The target was a CMP/dCMP-type deaminase domain-containing protein from Actinomycetota. Its binding site spanned a strand and the neighbouring helices and loops, with a hydrophobic patch beside a cluster of glutamates.

Target sequence: MPELTEQDHRLLRRAVSVSAEARSNGNMPFGAILADPTGKILLEAENTGVTEANTLFHAETNLMHVAVSSLSLEQIANATLYTSCEPCAMCSGTMYWGGINRMVYAMGEDDLLELTGLHPDNPTMTGVGCRTILNSGQRQIDVSGPHIINEASAVHEGYWTDPAFQYHLSEGQ

Starting 72-residue minibinder: SLSEAEKDKLRLIEIYRLVAEFPEIDDLKELKETVEKARELLNKVNMSNIYVHVARRIIKQYEEEVAEREAQ

Predicted starting complex, target first:
């Protein structure tokens, strides 16, 4: 697995910081950013699924939804998406359709599953990794991860076992 | 003549035009003024949707960047 540049580490840590802010805002602890080749941040997004009562409002999906409406195709094609956790199948699809050519993730899906277990608000699809979706299309997407797993997972400490956070989405609130 | 929702959509369009400028502005004074203009528009927006949430976040990030550079 290729080493990240110092710029990649800084930006990936920013995505992890956004995931901490998502948690403090009452949402699942996931964050994502989009940055240009010089390391300037174009957009940031967090999970808003609990506060907006919408299971589709993942950090990466929120980010890509806005990116395709507000940035040029060239900006997206030259950018890198940094995310605190390996994207699910839905989020991977938004990256593909949105025109992302490079993405970097911190915590892997297996690392997340270790923290969550079988949790109704995070029904992990373990049989379909992000690389399966991102590399099955007509262009190749550079996927780098996992990185800085301990830093990324620390944001999740106590979240998935806390009764206050369980079953928010699956219970219809 | 315009509804409040229509006014908010126009504000969001202008906000995102300003946001697209942020990474291109090297001069601190110019960046600060552009970020402040985007914040002033956002403060007038009453609707809540994904575009508002993303705008709030990116404006906050650049406000923090401006503050950091001013402290240097």
């Amino acid at each position: 697995m290729p080493e990240l540049t110092e710029q990649d580490h800084r930006l990936l840590r920013r995505a992890v910081s956004v995931s901490a802010e998502a948690r403090s805002n009452g949402n699942m602890p996931f964050g994502a950013i989009l940055a240009d080749p010089t390391g300037k941040i174009l957009l940031e997004a967090e999970n808003t699924g609990v506060t907006e009562a919408n299971t589709l409002f993942h950090a990466e999906t929120n980010l890509m939804h806005v990116a395709v409406s507000s940035l040029s195709l060239e900006q997206i094609a030259n950018a890198t998406l940094y995310t605190s956790c390996e994207p699910c199948a839905m989020c991977s699809g938004t990256m593909y359709w949105g025109g992302i050519n490079r993405m970097v993730y911190a915590m892997g899906e297996d690392d997340l599953l270790e923290l969550t277990g079988l949790h109704p608000d995070n029904p992990t699809m373990t049989g379909v990794g992000c690389r399966t979706i991102l590399n099955s299309g007509q262009r190749q997407i550079d996927v780098s991860g996992p990185h800085i797993i301990n830093e990324a997972s620390a944001v999740h400490e106590g979240y998935w076992t806390d009764p206050a956070f369980q079953y928010h989405l699956s219970e219809g609130q | 003549s315009l509804s409040e929702a229509e006014k908010d959509k126009l504000r969001l369009i202008e906000i995102y035009r300003l946001v697209a400028e942020f990474p291109e502005i090297d001069d601190l004074k110019e960046l600060k003024e552009t970020v402040e203009k985007a914040r002033e528009l956002l403060n007038k927006v009453n609707m809540s949707n994904i575009y508002v949430h993303v705008a709030r976040r990116i404006i906050k990030q650049y406000e923090e960047e401006v503050a950091e550079r001013e402290a240097q």

Every structure and binding outcome here was predicted from a model of the complex, and none was measured.

The starting binder made most of its contacts through helix 3. Its Ile50, Tyr51 and Val54 lay against target Val66, its Ile58 covered target Ile41, Leu42 and Leu43, and its Arg57 reached the glutamates. Helix 1 added contacts through Tyr16 and Pro23. Each design below made two swaps in the template, meaning the best binder so far, and was compared with it.

## Design 1: Val54Ala/Ile58Ala

With Val54Ala/Ile58Ala, the modelled interface deteriorated sharply. These helix 3 residues had covered target Val66 and the stretch from Ile41 to Leu43. With both cut back to methyl groups, the binder could no longer be placed with confidence, perhaps because too much hydrophobic surface had gone.

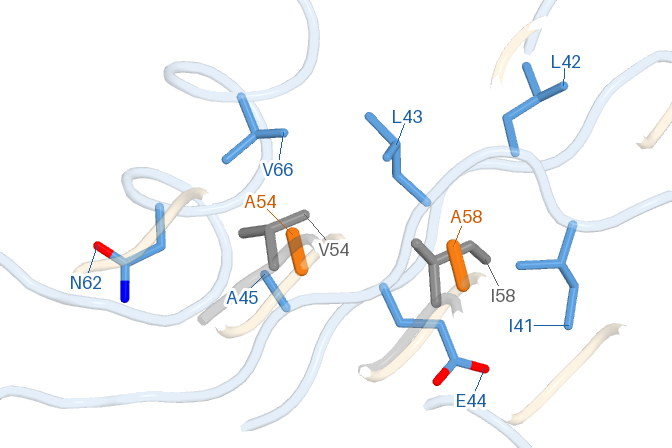
Val54Ala/Ile58Ala near target Ile41, Leu42, Leu43 and Val66, with old side chains in gray, new ones in orange and target residues in blue. Throughout, dashed lines are the polar contacts of just the one model drawn; the description keeps to bonds found in a majority of the models.

## Design 2: His53Asn/Val54Ala

His53Asn/Val54Ala improved the modelled interface and became the template. Binder His53 had hydrogen-bonded to target Glu52, whereas Asn53 only grazed target Glu46 and Thr48. Ala54 still reached target Val66. Elsewhere, binder Ile50 lost target Val66 and binder Tyr51 lost target His65, so the contacts do not explain the gain. Since alanine was acceptable at position 54 here, Ile58Ala was the likelier problem in design 1.

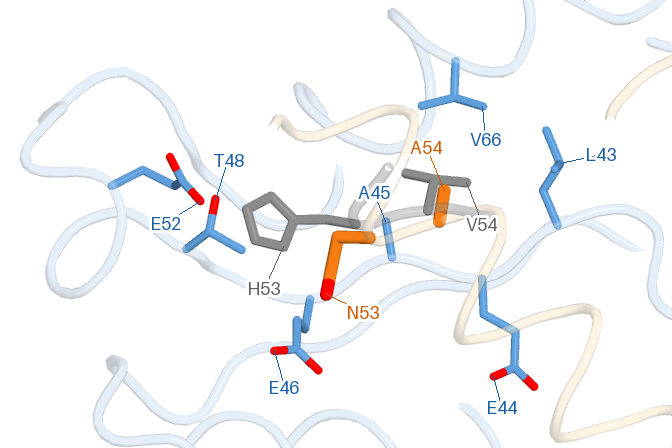
His53Asn/Val54Ala beside target Glu46, Thr48, Glu52 and Val66.

## Design 3: Ile13Lys/Ser48Thr

Ile13Lys/Ser48Thr left the modelled interface essentially unchanged, and neither swap was kept. Position 13 in helix 1 had no consistent target contact with either side chain, while loop position 48 brushed target Glu52 both before and after. Binder Pro23 and Asp26 picked up a backbone hydrogen bond and a salt bridge to target Lys40, with no evident benefit.

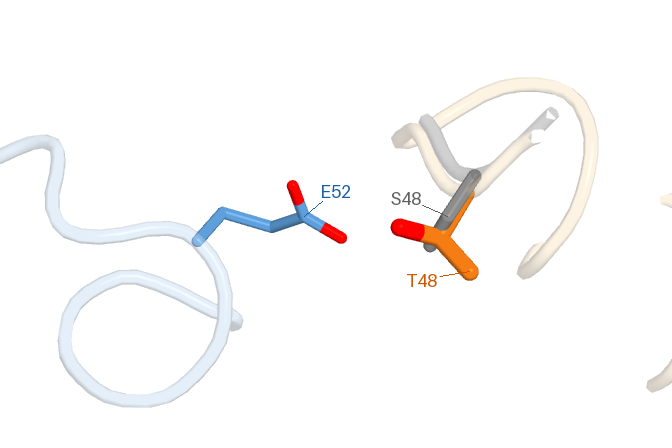
Ser48Thr next to target Glu52.

## Design 4: Pro23Ala/Ile58Leu

After Pro23Ala/Ile58Leu, the modelled interface deteriorated. In helix 1, Pro23 had rested against target Lys40 and Leu42, and alanine kept only Lys40. Leu58 retained isoleucine's contacts with target Ile41 and Leu42 and added Leu43. The cost may have come from losing proline's rigid ring, from leucine's different branching, or from both.

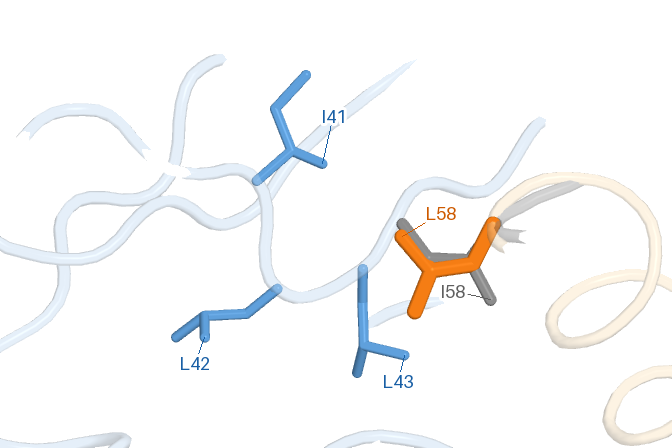
Ile58Leu against target Ile41, Leu42 and Leu43.

## Design 5: Arg57Ser/Tyr62Val

Arg57Ser/Tyr62Val caused a large deterioration, leaving no reliable model of the complex. Binder Arg57 had formed salt bridges with target Glu21, Glu44 and Glu46, and binder Tyr62, further along helix 3, had hydrogen-bonded to the backbone of target Ile41. Serine is short and uncharged, and valine's side chain cannot hydrogen-bond, so both attachments were probably lost.

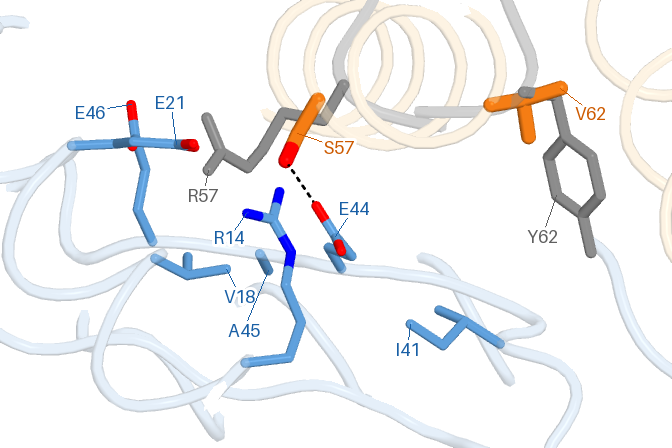
Arg57Ser/Tyr62Val with target Glu21, Ile41, Glu44 and Glu46.

## Design 6: Pro23Lys/Ile58Leu

With Pro23Lys/Ile58Leu, the modelled interface deteriorated severely, and the binder's placement became uncertain. This design differed from design 4 only at position 23, so lysine fared worse than alanine there. A long, charged side chain may fit poorly where compact proline had met target Lys40 and Leu42, and repulsion from Lys40 could have added to the trouble.

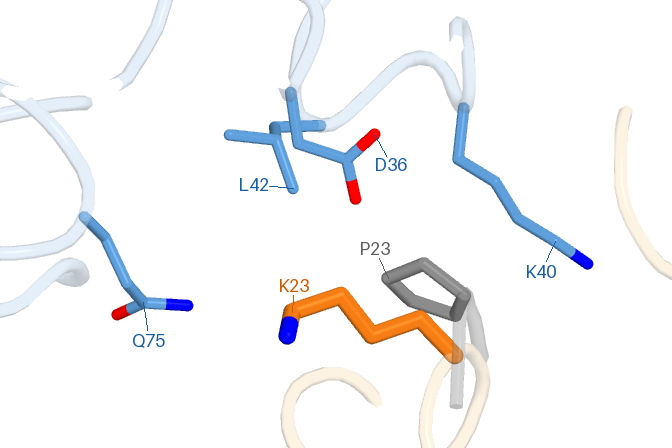
Pro23Lys near target Asp36, Lys40 and Leu42.

## Design 7: Asn53Ser/Gln61Glu

Asn53Ser/Gln61Glu made the modelled interface deteriorate. Ser53 lost asparagine's faint contacts with the target. Also in helix 3, Gln61 had only skimmed target Ile41 and Glu44, whereas Glu61 leaned on Ile41 and formed a salt bridge with target Arg14. It also put a negative charge near target Glu44, which may have offset the new attraction.

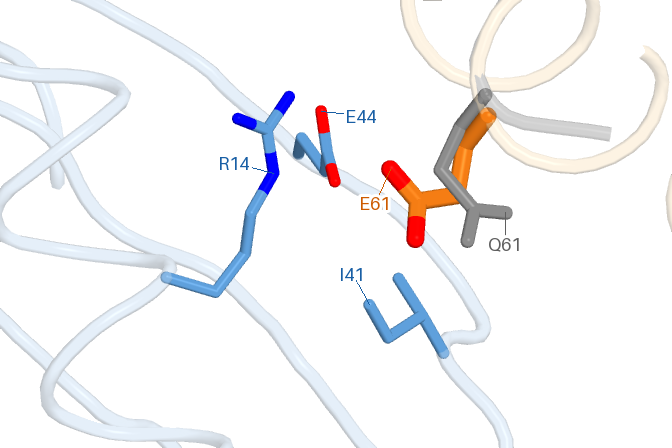
Gln61Glu among target Arg14, Ile41 and Glu44.

## Design 8: Val19Leu/Tyr62Met

Val19Leu/Tyr62Met brought a steep deterioration, with no dependable binding arrangement. Val19 in helix 1 had made only glancing contact with target Leu42. Methionine at position 62 lacks the hydroxyl with which tyrosine could bond to the backbone of target Ile41. That loss is a plausible cause, although the larger leucine may have contributed.

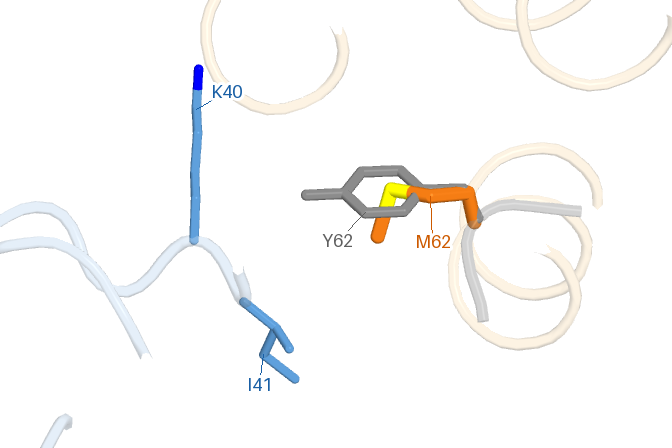
Tyr62Met beside target Lys40 and Ile41.

## Design 9: Ile50Leu/Arg57His

Following Ile50Leu/Arg57His, the modelled interface deteriorated. Leu50 stayed against target Phe57 and His65 but lost target Asn62, while binder Tyr51 gained a hydrogen bond to target Ser69. His57 hydrogen-bonded to target Glu21 and Glu46 in place of arginine's salt bridges. Shorter and mostly neutral, histidine was probably a poorer partner for this acidic cluster.

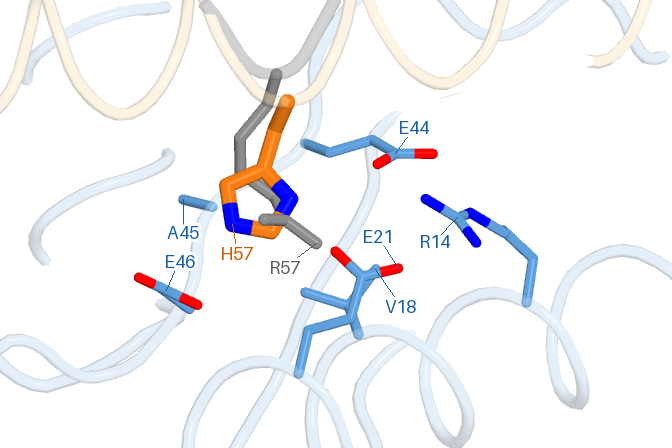
Arg57His facing target Glu21, Glu44 and Glu46.

## Design 10: Ile58Phe/Tyr62Met

Ile58Phe/Tyr62Met led to a major deterioration, and no trustworthy complex emerged. A phenyl ring may have been too bulky where Ile58 had met target Ile41 and Leu42. However, the design also removed the hydrogen-bonding Tyr62, as design 8 had, so the phenylalanine could not be judged alone.

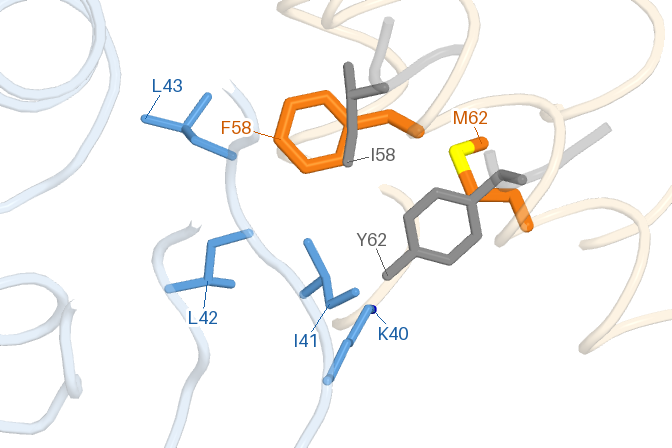
Ile58Phe/Tyr62Met along target Lys40, Ile41, Leu42 and Leu43.

## Design 11: Ile58Val/Gln61Tyr

With Ile58Val/Gln61Tyr, the modelled interface improved greatly, and both swaps joined Asn53 and Ala54 in the template. Val58 drew back from target Ile41 and only brushed target Leu42. Tyr61, meanwhile, settled against target Arg14 and Ile41, where glutamine had made little contact.

An aromatic ring can lie along both an arginine and an aliphatic side chain without bringing a charge near target Glu44. That makes tyrosine an appealing explanation, but no design separated its effect from valine's.

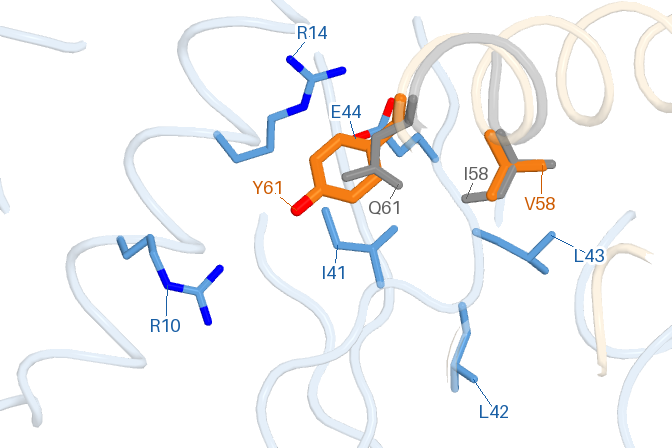
Ile58Val/Gln61Tyr with target Arg14, Ile41, Leu42 and Glu44.

## Design 12: Ala54Leu/Tyr61Ala

Ala54Leu/Tyr61Ala made the modelled interface deteriorate relative to the new template. Leu54 kept target Val66 and added target Ala45, Asn62 and Leu63, while contacts shifted around binder Ile50 and Tyr51. Ala61, however, gave up the ring's packing and merely grazed target Arg14 and Glu44. The added contacts apparently could not compensate, or leucine carried a cost of its own.

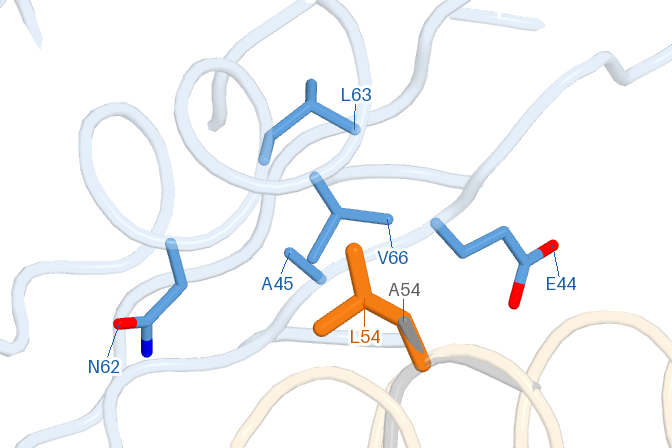
Ala54Leu among target Ala45, Asn62, Leu63 and Val66.

## Design 13: Tyr61Leu/Tyr62Trp

After Tyr61Leu/Tyr62Trp, the modelled interface deteriorated sharply. Leu61 held on to target Ile41 but lost target Arg14. Trp62 still hydrogen-bonded to the Ile41 backbone, though its ring lay against target Lys40 instead of Ile41. Keeping that bond was therefore not enough, which suggests that the shape of one or both tyrosines mattered.

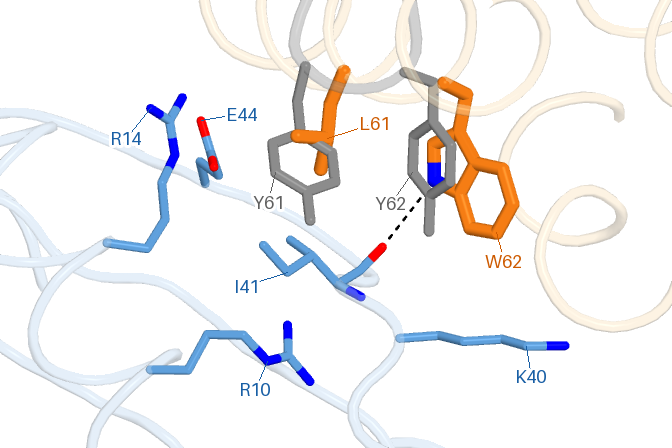
Tyr61Leu/Tyr62Trp near target Arg14, Lys40 and Ile41.

## Design 14: Glu24Gln/Tyr51Ile

Glu24Gln/Tyr51Ile produced a large deterioration in the modelled interface. In helix 1, Gln24 removed a negative charge from beside target Asp36 and made no lasting contact. In helix 3, Ile51 rested on target Val66 just as tyrosine had. Both changes looked harmless, and the contacts do not account for the result.

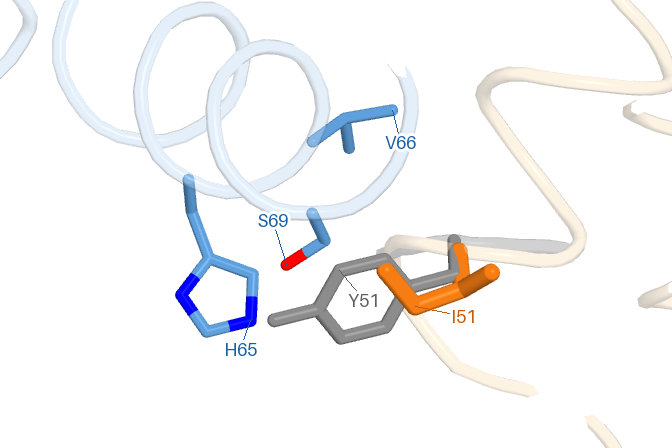
Tyr51Ile beside target His65, Val66 and Ser69.

## Design 15: Arg57Ala/Tyr61Trp

With Arg57Ala/Tyr61Trp, the modelled interface deteriorated badly, and the binder had no well-defined position. Alanine could not replace arginine's salt bridges to the target glutamates, a likely cause given designs 5 and 9. Whether tryptophan could stand in for tyrosine against target Arg14 and Ile41 remained open.

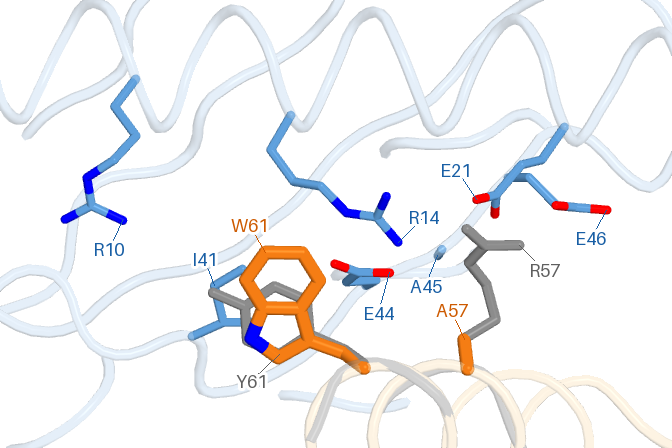
Arg57Ala/Tyr61Trp with target Arg14, Glu21, Ile41, Glu44 and Glu46.

## Design 16: Val19Trp/Ala54Tyr

Val19Trp/Ala54Tyr caused a severe deterioration and gave no convincing complex. Binder Val19 had sat at the edge of target Leu42, and Ala54 directly against target Val66. Large rings in place of these small side chains may have held the binder's helices away from the surface, although either swap could have been responsible.

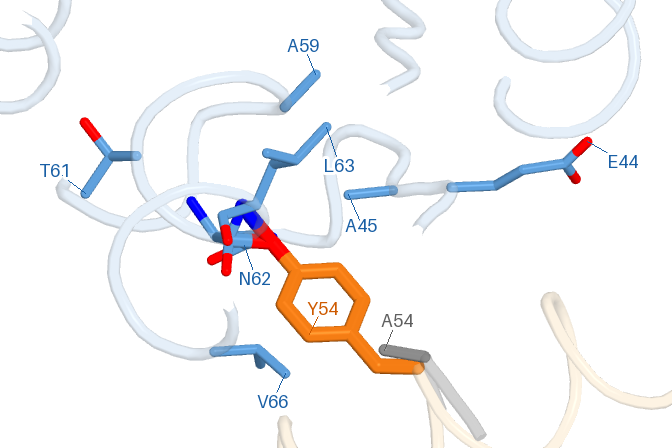
Ala54Tyr near target Ala45, Asn62, Leu63 and Val66.

## Design 17: Tyr16Gln/Tyr62Met

Under Tyr16Gln/Tyr62Met, the modelled interface deteriorated greatly, leaving the binding geometry unresolved. Tyr16 in helix 1 had covered target Val66 and Ser70, and glutamine offers less hydrophobic surface. Tyr62 had both packed against and hydrogen-bonded to target Ile41. All three designs with Tyr62Met fared very poorly despite different partner swaps, which points toward that tyrosine without isolating it.

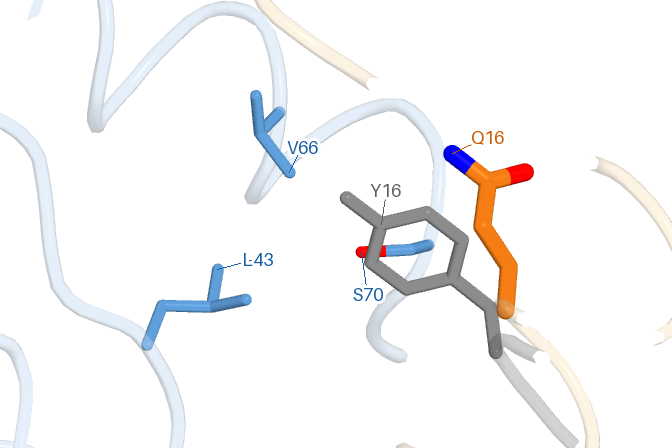
Tyr16Gln beside target Leu43, Val66 and Ser70.

## Design 18: Pro23Glu/Val58Phe

Pro23Glu/Val58Phe brought a large deterioration, and the binder could not be reliably positioned. Pro23 had touched target Lys40. Glutamate might have paired with that lysine, but it removed the proline ring and risked repulsion from target Asp36. Phenylalanine may also have crowded target Leu42, which Val58 had only just reached.

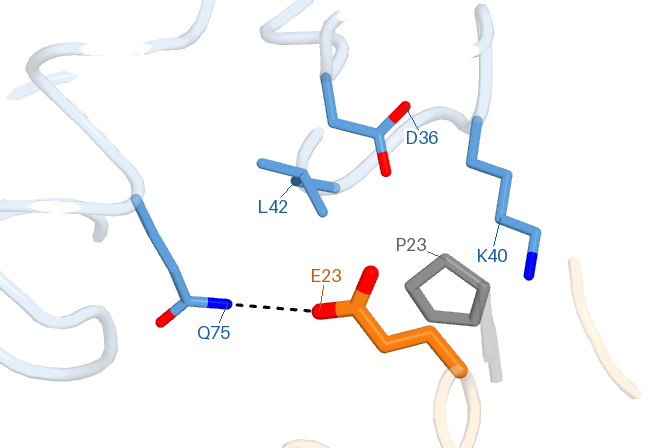
Pro23Glu near target Asp36, Lys40 and Leu42.

## What the predictions favored

Design 11 was the best overall. It carried His53Asn/Val54Ala/Ile58Val/Gln61Tyr, all in helix 3, and its modelled interface was confidently predicted and greatly improved over the start.

Final sequence: SLSEAEKDKLRLIEIYRLVAEFPEIDDLKELKETVEKARELLNKVNMSNIYVNAARRVIKYYEEEVAEREAQ

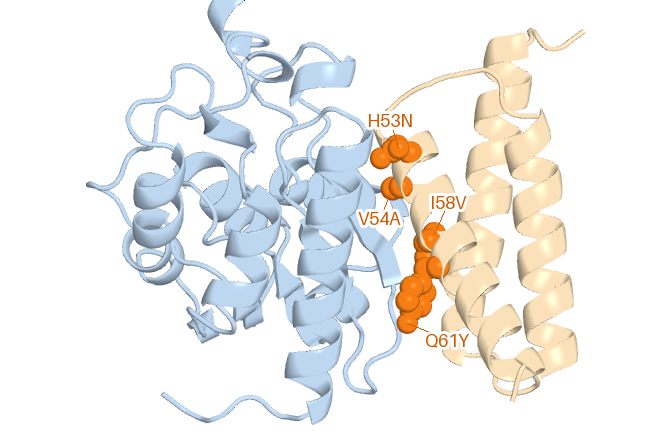
The whole final complex, with the target in pale blue, the binder in pale orange and the side chains of His53Asn/Val54Ala/Ile58Val/Gln61Tyr as orange spheres.

Because swaps came in pairs, preferences at single positions are inferences. The predictions favored an interface carried by three residues of binder helix 3. Position 57 suited a long, positive arginine reaching target Glu21, Glu44 and Glu46. Position 61 suited a tyrosine lying against target Arg14 and Ile41, and position 62 a tyrosine that both packed against Ile41 and bonded to its backbone.

Alongside them, the models favored compact hydrophobic residues at binder positions 54 and 58, with alanine and valine in the best design. That design also kept Tyr16 and Tyr51 on target Val66, Ile50 against target Phe57, Asn62 and His65, and Pro23 beside target Lys40.

The predictions argued against replacing binder Arg57, Tyr61 or Tyr62, putting large rings at 54 or 58, trimming both of those positions to alanine, or exchanging Pro23 for a charged residue. Extra contacts alone were a poor guide: the favored binder matched the acidic cluster with arginine, set two tyrosines on target Ile41, and kept the neighbouring hydrophobic side chains small.